The target is a UbiC transcription regulator-associated domain-containing protein from Candidatus Rokubacteria bacterium.

Target sequence: MNRQYYALTSQNPQLLGWRIVGLGVTAAEAERVAIATLPPLRADDLFAQTDHRNLRIVSRTEARRRYGITDHVVTSYYETDADRFLGDHQEA

Starting nanobody, numbered sequentially along the chain: DVQLQESGGGLVQAGGSLRLSCAASGSTSSIFAMGWWRQAPGKEREFVARILDDGQTLLADSVKGRFTISIDSAENTLALQMNRLKPEDTAVYYCFAYKDTDYWGQGTQVTVSS

Folding the sequences together gives this model.
Amino acid sequence: MNRQYYALTSQNPQLLGWRIVGLGVTAAEAERVAIATLPPLRADDLFAQTDHRNLRIVSRTEARRRYGITDHVVTSYYETDADRFLGDHQEA
Amino acid sequence: DVQLQESGGGLVQAGGSLRLSCAASGSTSSIFAMGWWRQAPGKEREFVARILDDGQTLLADSVKGRFTISIDSAENTLALQMNRLKPEDTAVYYCFAYKDTDYWGQGTQVTVSS
Repeated sequence: MNRQYYALTSQNPQLLGWRIVGLGVTAAEAERVAIATLPPLRADDLFAQTDHRNLRIVSRTEARRRYGITDHVVTSYYETDADRFLGDHQEA
Repeated sequence: DVQLQESGGGLVQAGGSLRLSCAASGSTSSIFAMGWWRQAPGKEREFVARILDDGQTLLADSVKGRFTISIDSAENTLALQMNRLKPEDTAVYYCFAYKDTDYWGQGTQVTVSS
């Protein structure tokens, strides 16, 4: 019923795969969300440059088929998930 | 599901440098973080560095200024550049990746002789 478009990017697709940085009913909306989500382009920010360069707007069907994106939204990675890898890093 | 393969370990004199690499294969879509942990004999495993899927990095205080974590776009690997190595950096270094669960490499030995 509601068609969704996915904005996808990656720092390195072969190493990390693709991640969702925007969603929309239209491709234009998904792109606007992604541009608002990504850090702004800066000459000294190579990671932002890479994410903007690799940005792809695709249909939900193509995101699932070609880019390995599942229907559930994987929430953005936060410090809490990093703490699972760090263990007890706050021994005080 | 995700397989990680480390390389680049070895024996080096104090003050020297090594570059570790980690390749990921299998079901790699949507990896949120990759990084390195290390374990010296008789010690608990210790965080070294990680990079998030948007490029944000975190390094342990003990390695800041000496180690750099990066994505090698030519090889499509995670890299750890280790400079000014000290004997206390001697450990087995494990690559990790977080996706839906934790994935770990088999480890690579780094030995720093005085």

All structures and effects here come from computer prediction rather than measurement, and real binding may differ.

## Round 1: S30G, F32K

We begin in the nanobody's CDR1 with S30G and F32K. S30 hydrogen-bonds to the backbone of the target's L16 and W18, while F32 rests against its V74.

Predicted affinity is higher, so this becomes our working design. G30 pairs backbone to backbone with W18, and neighboring S29 gains hydrogen bonds to the target's W18 and Y67 backbones. K32 finds no lasting partner, and the backbone bonds to L16 go. Glycine's flexibility may help the loop settle along W18, though we can't separate the mutations.

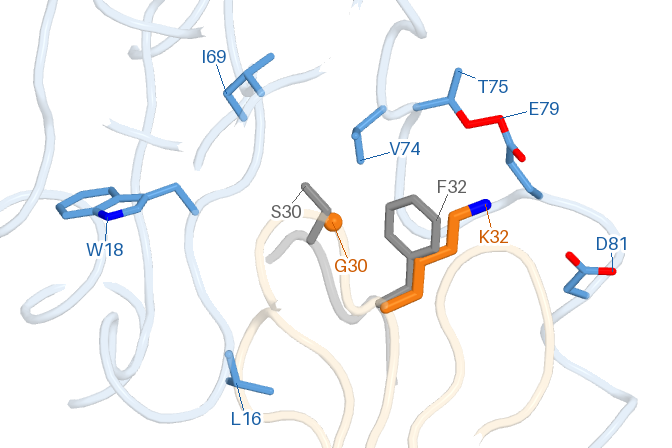
S30G and F32K near target L16, W18, V74 and E79, with old side chains gray, new ones orange and target residues blue. These views use one predicted model apiece and draw its polar contacts as dashes; the text goes by what most predictions agree on, which may be fewer bonds.

## Round 2: I51L, Q56D

In CDR2, we try I51L and Q56D. Neither original residue holds on to the target.

Computed binding goes up, and we keep both. L51 only grazes the target's L16, and D56 has no stable partner. The nanobody repositions, however, bringing its D100 against the target's H72. Any benefit is probably indirect, since the mutated residues' contacts don't explain it.

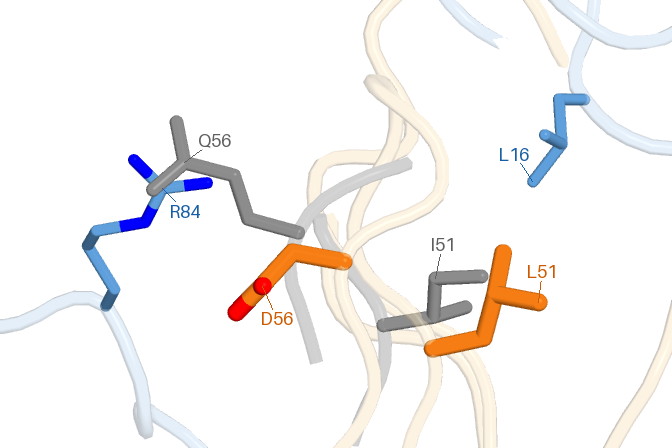
I51L and Q56D, with target L16 and R84.

## Round 3: Y98R, K99Q, D100H

CDR3 receives Y98R, K99Q and D100H. By now Y98 has no consistent contact, while K99 and D100 lean on the target's H72.

The predicted effect is positive, and all three join the working design. R98 lies against the target's L86, and Q99 and H100 stay on H72. Back in CDR1, K32 forms a salt bridge with the target's E79. The added packing and charge pair could both contribute.

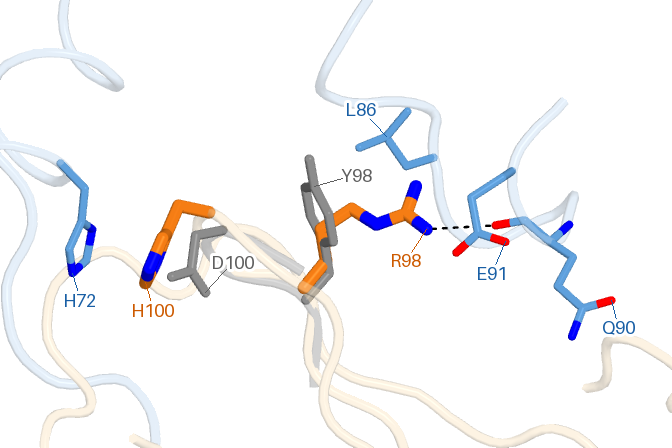
Y98R and D100H, with target H72, L86, Q90 and E91.

## Round 4: R50Y, L52F, D54Y

Next come R50Y, L52F and D54Y in CDR2. R50 and L52 brush the target's F85 and R84, respectively, and D54 forms a salt bridge with R84.

Predicted affinity is much lower, so we drop them. In a shifted pose, Y50 and F52 both reach the target's F85, but Y54 makes only glancing contacts. The extra aromatic packing apparently cannot replace the salt bridge.

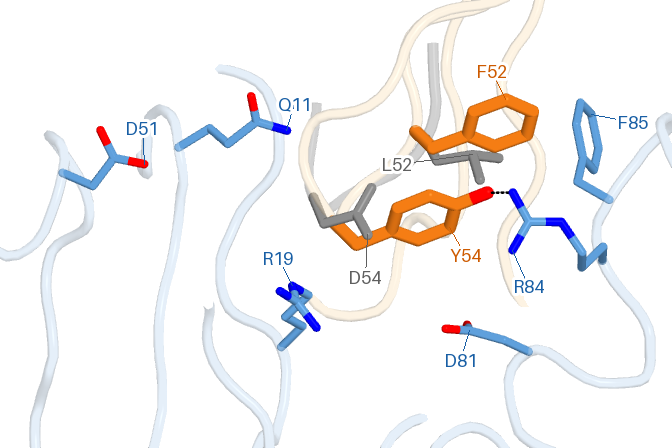
D54Y and L52F, with target Q11, R19, R84 and F85.

## Round 5: T28H, G30L

In CDR1, we make T28H and G30L. T28 hydrogen-bonds to the target's G17 backbone, and G30 to its W18 backbone.

This pair is computed to be unfavorable and is set aside. H28 bonds instead to the target's Q14 and L15 backbones. L30 keeps the W18 bond and nestles against target residues including I20, I69 and V73. But the nanobody's K32 loses E79, and its Q99 loses H72. Added bulk may displace contacts that matter more.

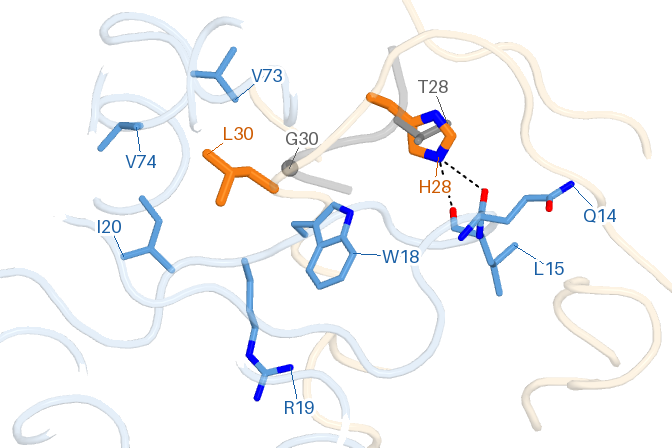
G30L and T28H, with target Q14, L15, W18, I20 and V73.

## Round 6: I31P, K32F, D102A

Now we combine I31P and K32F in CDR1 with D102A in CDR3. I31 sits on the target's L16, K32 pairs with its E79, and D102 has no regular partner.

Computed binding goes down sharply, and the working design stands. P31 still meets L16, but F32 cannot make the salt bridge, and A102 scarcely reaches the target. The pose moves, and the nanobody's T28 and S29 release G17 and W18. Proline may distort the loop, compounding the lost charge pair.

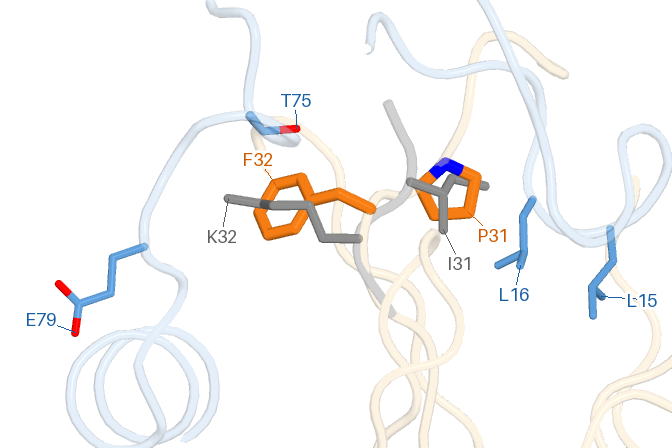
I31P and K32F, with target L15, L16 and E79.

## Round 7: R98Y, Q99E, H100N

Here CDR3 takes R98Y, Q99E and H100N. R98 contacts the target's L86, and the other two contact its H72.

The predicted effect is strongly negative, so none stays. Y98 switches to the target's F85, while E99 and N100 only skim H72. Loosened packing around that histidine is a plausible cause.

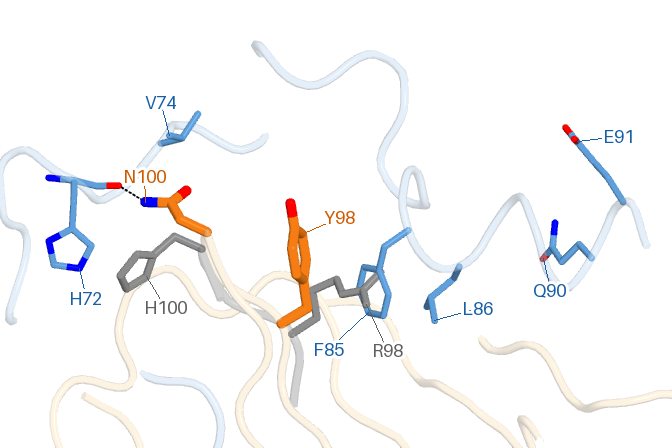
R98Y and H100N, with target H72, F85 and L86.

## Round 8: D53N, D54V

D53N and D54V remove neighboring acids from CDR2. Both form salt bridges with the target's R84, and D53 also holds its R19 through packing and a backbone hydrogen bond.

Predicted affinity is far lower, and we keep the aspartates. N53 preserves the R19 contacts and V54 meets the target's Y78, but neither can balance R84's charge. The nanobody shifts, losing contacts with G17, E79 and H72 despite a new bridge from its R98 to the target's D88. This suggests the acids help set the pose.

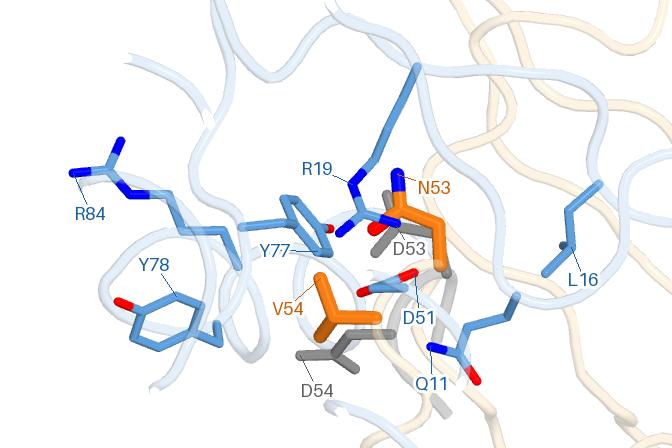
D53N and D54V, with target R19, Y78 and R84.

## Round 9: L52F, D53Q

Staying in CDR2, we try L52F and D53Q. L52 lightly touches the target's R84, while D53 engages both R19 and R84.

Computed binding is essentially unchanged, and we retain the working design. F52 remains peripheral, and the framework's W37 gains contact with the target's A92. Q53 keeps R19 but gives up the salt bridge. That bridge looks dispensable here, perhaps because the nanobody's D54 remains.

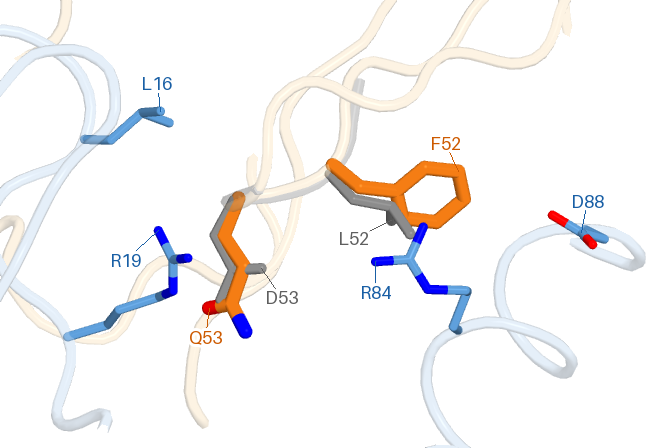
D53Q and L52F, with target R19, R84 and D88.

## Round 10: I31P, D54N, Q99E

I31P, D54N and Q99E span all three CDRs. The original residues contact the target's L16, R84 and H72, respectively.

The combination is computed to be highly unfavorable, and we discard it. P31 stays on L16, N54 trades the salt bridge for a hydrogen bond to the target's Y77 backbone, and E99 leaves H72. The pose changes, and CDR1 loses bonds to G17 and W18. New contacts with the target's D88 and H89 seem insufficient compensation.

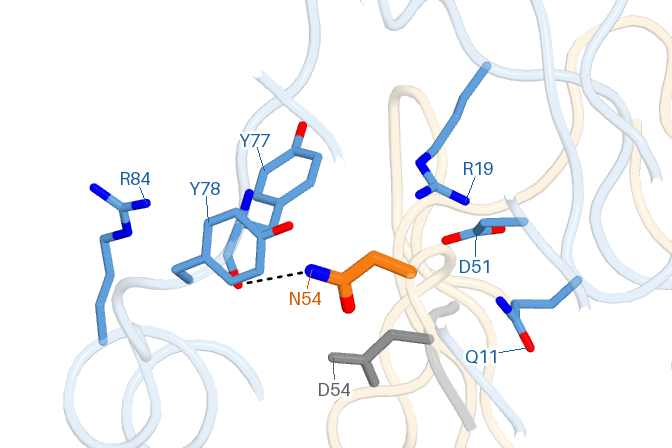
D54N, with target R19, Y77 and R84.

## Round 11: L52F, D54A, D102F

We pair L52F and D54A in CDR2 with D102F in CDR3. L52 grazes the target's R84, D54 bridges to it, and D102 is unengaged.

Computed binding goes down steeply, so these are left behind. F52, A54 and F102 settle against the target's A82, Y78 and H89, respectively, but the repositioned nanobody loses its E79 and H72 contacts. L52F was tolerated in round 9, which makes the missing D54 charge a likelier culprit.

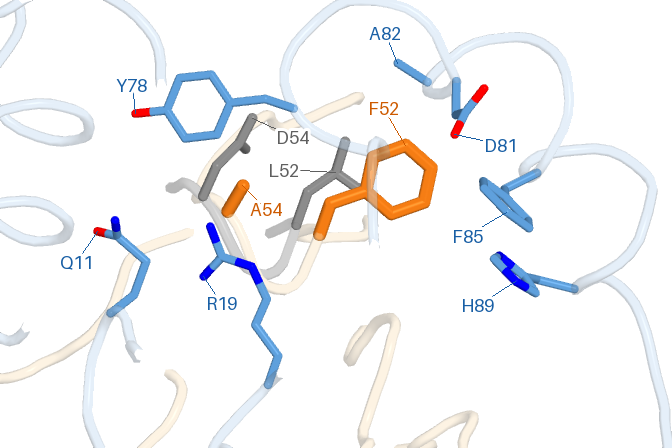
D54A and L52F, with target Y78, A82 and F85.

## Round 12: L52V, G55Q, R98K

This round brings L52V and G55Q in CDR2, plus R98K in CDR3. L52 is just within reach of the target's R84, G55 of its Q11 and F47, and R98 rests on its L86.

The predicted effect is severely negative, and we keep none. No reliable binding pose emerges, so contacts cannot tell us why. One possibility is that CDR2 needs the backbone freedom of glycine at 55.

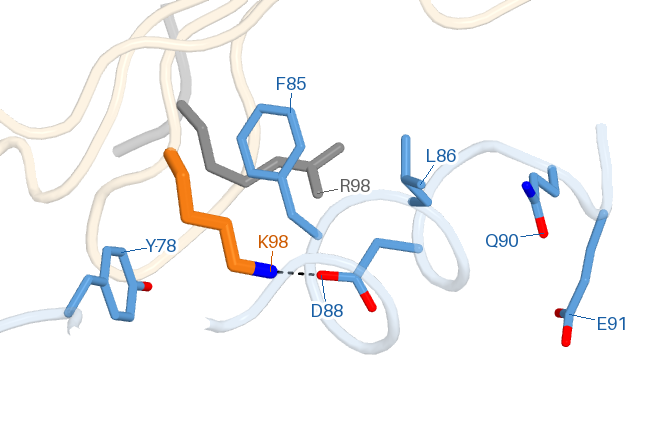
R98K, with target F85, L86 and D88.

## Round 13: I31L, G55P, L58Y

We try I31L in CDR1 with G55P and L58Y in CDR2. I31 lies on the target's L16, G55 skims its Q11 and F47, and L58 has no persistent contact.

Predicted affinity is much lower, leaving the working design in place. The nanobody's placement is too uncertain to read contacts. Proline strongly restricts the backbone, so G55P is a reasonable suspect, though untested alone.

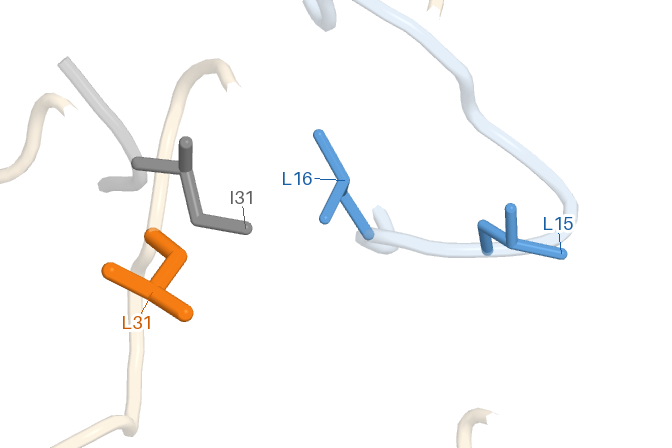
I31L, with target L15 and L16.

## Round 14: K32H, M34Y, R98L

Next are K32H and M34Y in CDR1, with R98L in CDR3. K32 bridges to the target's E79, M34 covers its L15 and L16, and R98 meets its L86.

Computed binding goes down, and we pass on these. Y34 keeps both leucines and adds a hydrogen bond to L15's backbone. H32 moves to the target's T80, and L98 to its A82 and F85. Histidine is mostly neutral, so the lost E79 bridge may outweigh the gains.

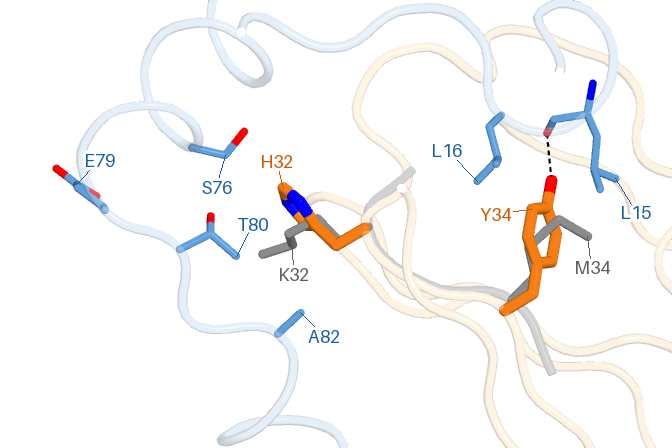
M34Y and K32H, with target L15, L16, E79 and T80.

## Round 15: S29G, G55F

S29G changes CDR1, and G55F changes CDR2. S29 hydrogen-bonds to the target's W18 and Y67 backbones and fits against W18 and G68. G55 lightly touches the target's Q11 and F47.

The pair is computed to be very unfavorable and is not kept. We get no dependable pose to inspect. Removing serine's hydroxyl could cost hydrogen bonds, but every replacement of G55 so far has accompanied this same uncertainty.

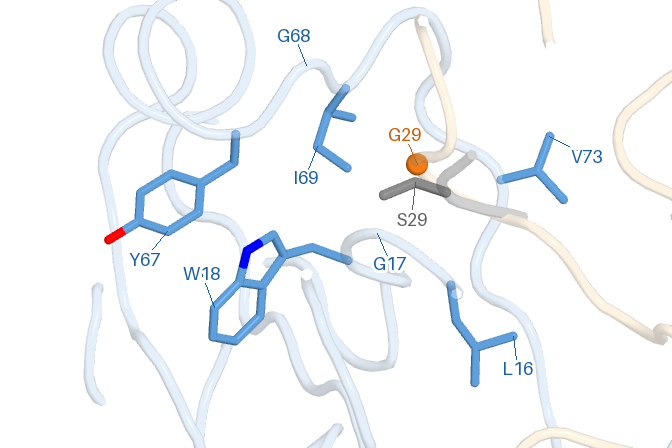
S29G, with target W18, Y67 and G68.

## Round 16: S29T, I31R, R98W

Now CDR1 takes S29T and I31R, and CDR3 takes R98W. S29 bonds to the target's W18 and Y67, I31 contacts its L16, and R98 its L86.

Predicted affinity is substantially lower, so the working design stays. R31 gains hydrogen bonds to the target's L15 and L16, and W98 finds its F85. But T29 loses serine's hydrogen bonds, and contacts with G17, E79 and H72 disappear. Threonine retains a hydroxyl, yet its extra methyl may not fit here.

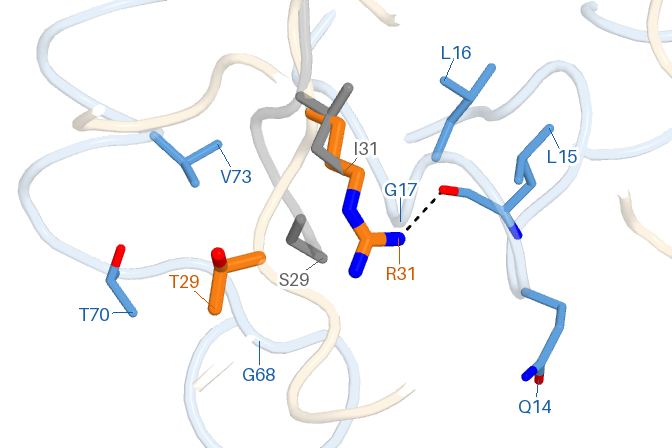
S29T and I31R, with target L15, L16, G68 and V73.

## Round 17: Q99E, H100N

We apply Q99E and H100N in CDR3, where both original residues lie against the target's H72.

The predicted effect is strongly negative, and both are rejected. E99 has no lasting contact, and N100 merely brushes the target's H72 and V74. So round 7's predicted drop can occur without R98Y. The added negative charge or the lost histidine ring may be responsible.

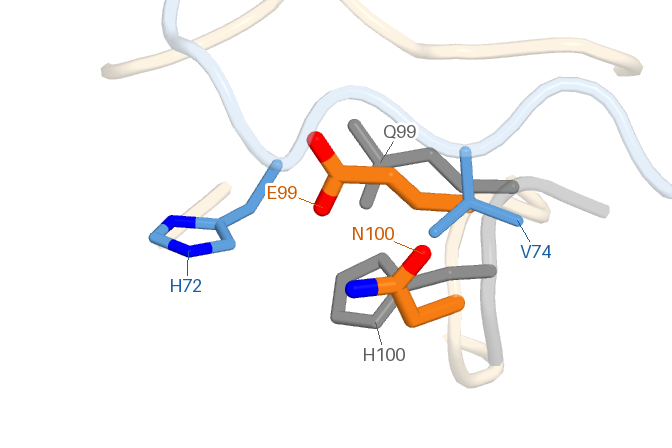
H100N and Q99E, with target H72 and V74.

## Round 18: G30K, D54N, H100N

G30K, D54N and H100N change each CDR. G30 bonds to the target's W18 backbone, D54 bridges to its R84, and H100 rests on its H72.

Computed binding goes down a long way, and we keep the working design. In a shifted pose, K30 bonds to the target's L16 backbone and gains a salt bridge with its D71. CDR1 loses its bonds to G17 and W18, N54 makes only faint contacts, and N100 disengages. The new bridge apparently cannot offset losses across all three loops.

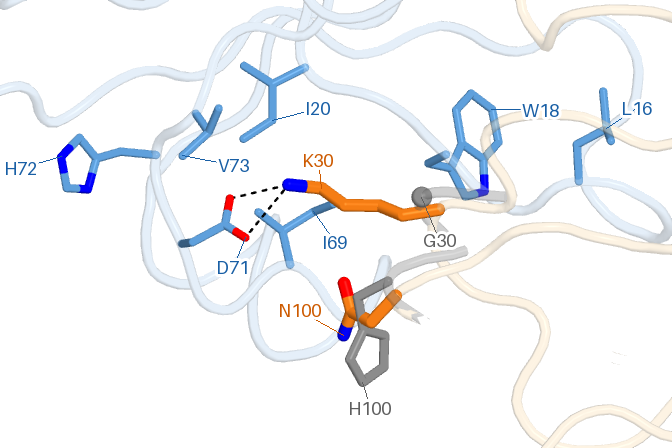
G30K and H100N, with target L16, W18, D71 and H72.

## What this target wants

The best design comes from round 3 and carries S30G, F32K, I51L, Q56D, Y98R, K99Q and D100H. Its predicted affinity is much higher than the starting nanobody's, and its interface is modelled with confidence.

Final sequence: DVQLQESGGGLVQAGGSLRLSCAASGSTSGIKAMGWWRQAPGKEREFVARLLDDGDTLLADSVKGRFTISIDSAENTLALQMNRLKPEDTAVYYCFARQHTDYWGQGTQVTVSS

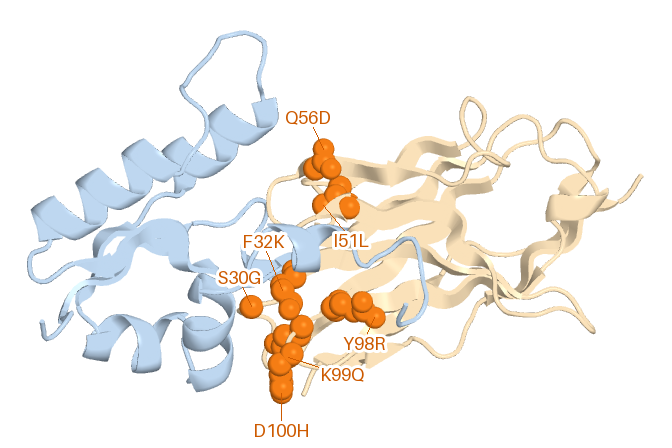
The final complex, with the target pale blue, the nanobody pale orange and side chains that differ from the start as orange spheres.

Because mutations came in groups, individual preferences remain inferences. The predictions favor a CDR1 with small residues, T28, S29 and G30, hydrogen-bonding to the target's backbone at G17, W18 and Y67. Hydrophobic I31 and M34 cover the target's leucine patch at L15 and L16, and positively charged K32 pairs with its E79.

In CDR2, they favor an acid at 54 facing the target's R84, and glycine at 55. Position 53 holds the target's R19 and appears to accept glutamine. In CDR3, they favor arginine's long side chain at 98 against the target's L86, with neutral Q99 and the H100 ring against its H72.

The framework contributes too, though it was never varied: W37 meets the target's H89 and Q90, I71 its N12 and L15, and N76 its N12 and Q14.

The predictions argue against bulk at nanobody positions 29 and 30, proline at 31, removing the charge at 32 or 54, replacing G55 or R98, and combining Q99E with H100N. Here, new contacts generally fail to compensate for disturbing the hold on the target's W18, H72, E79 and R84.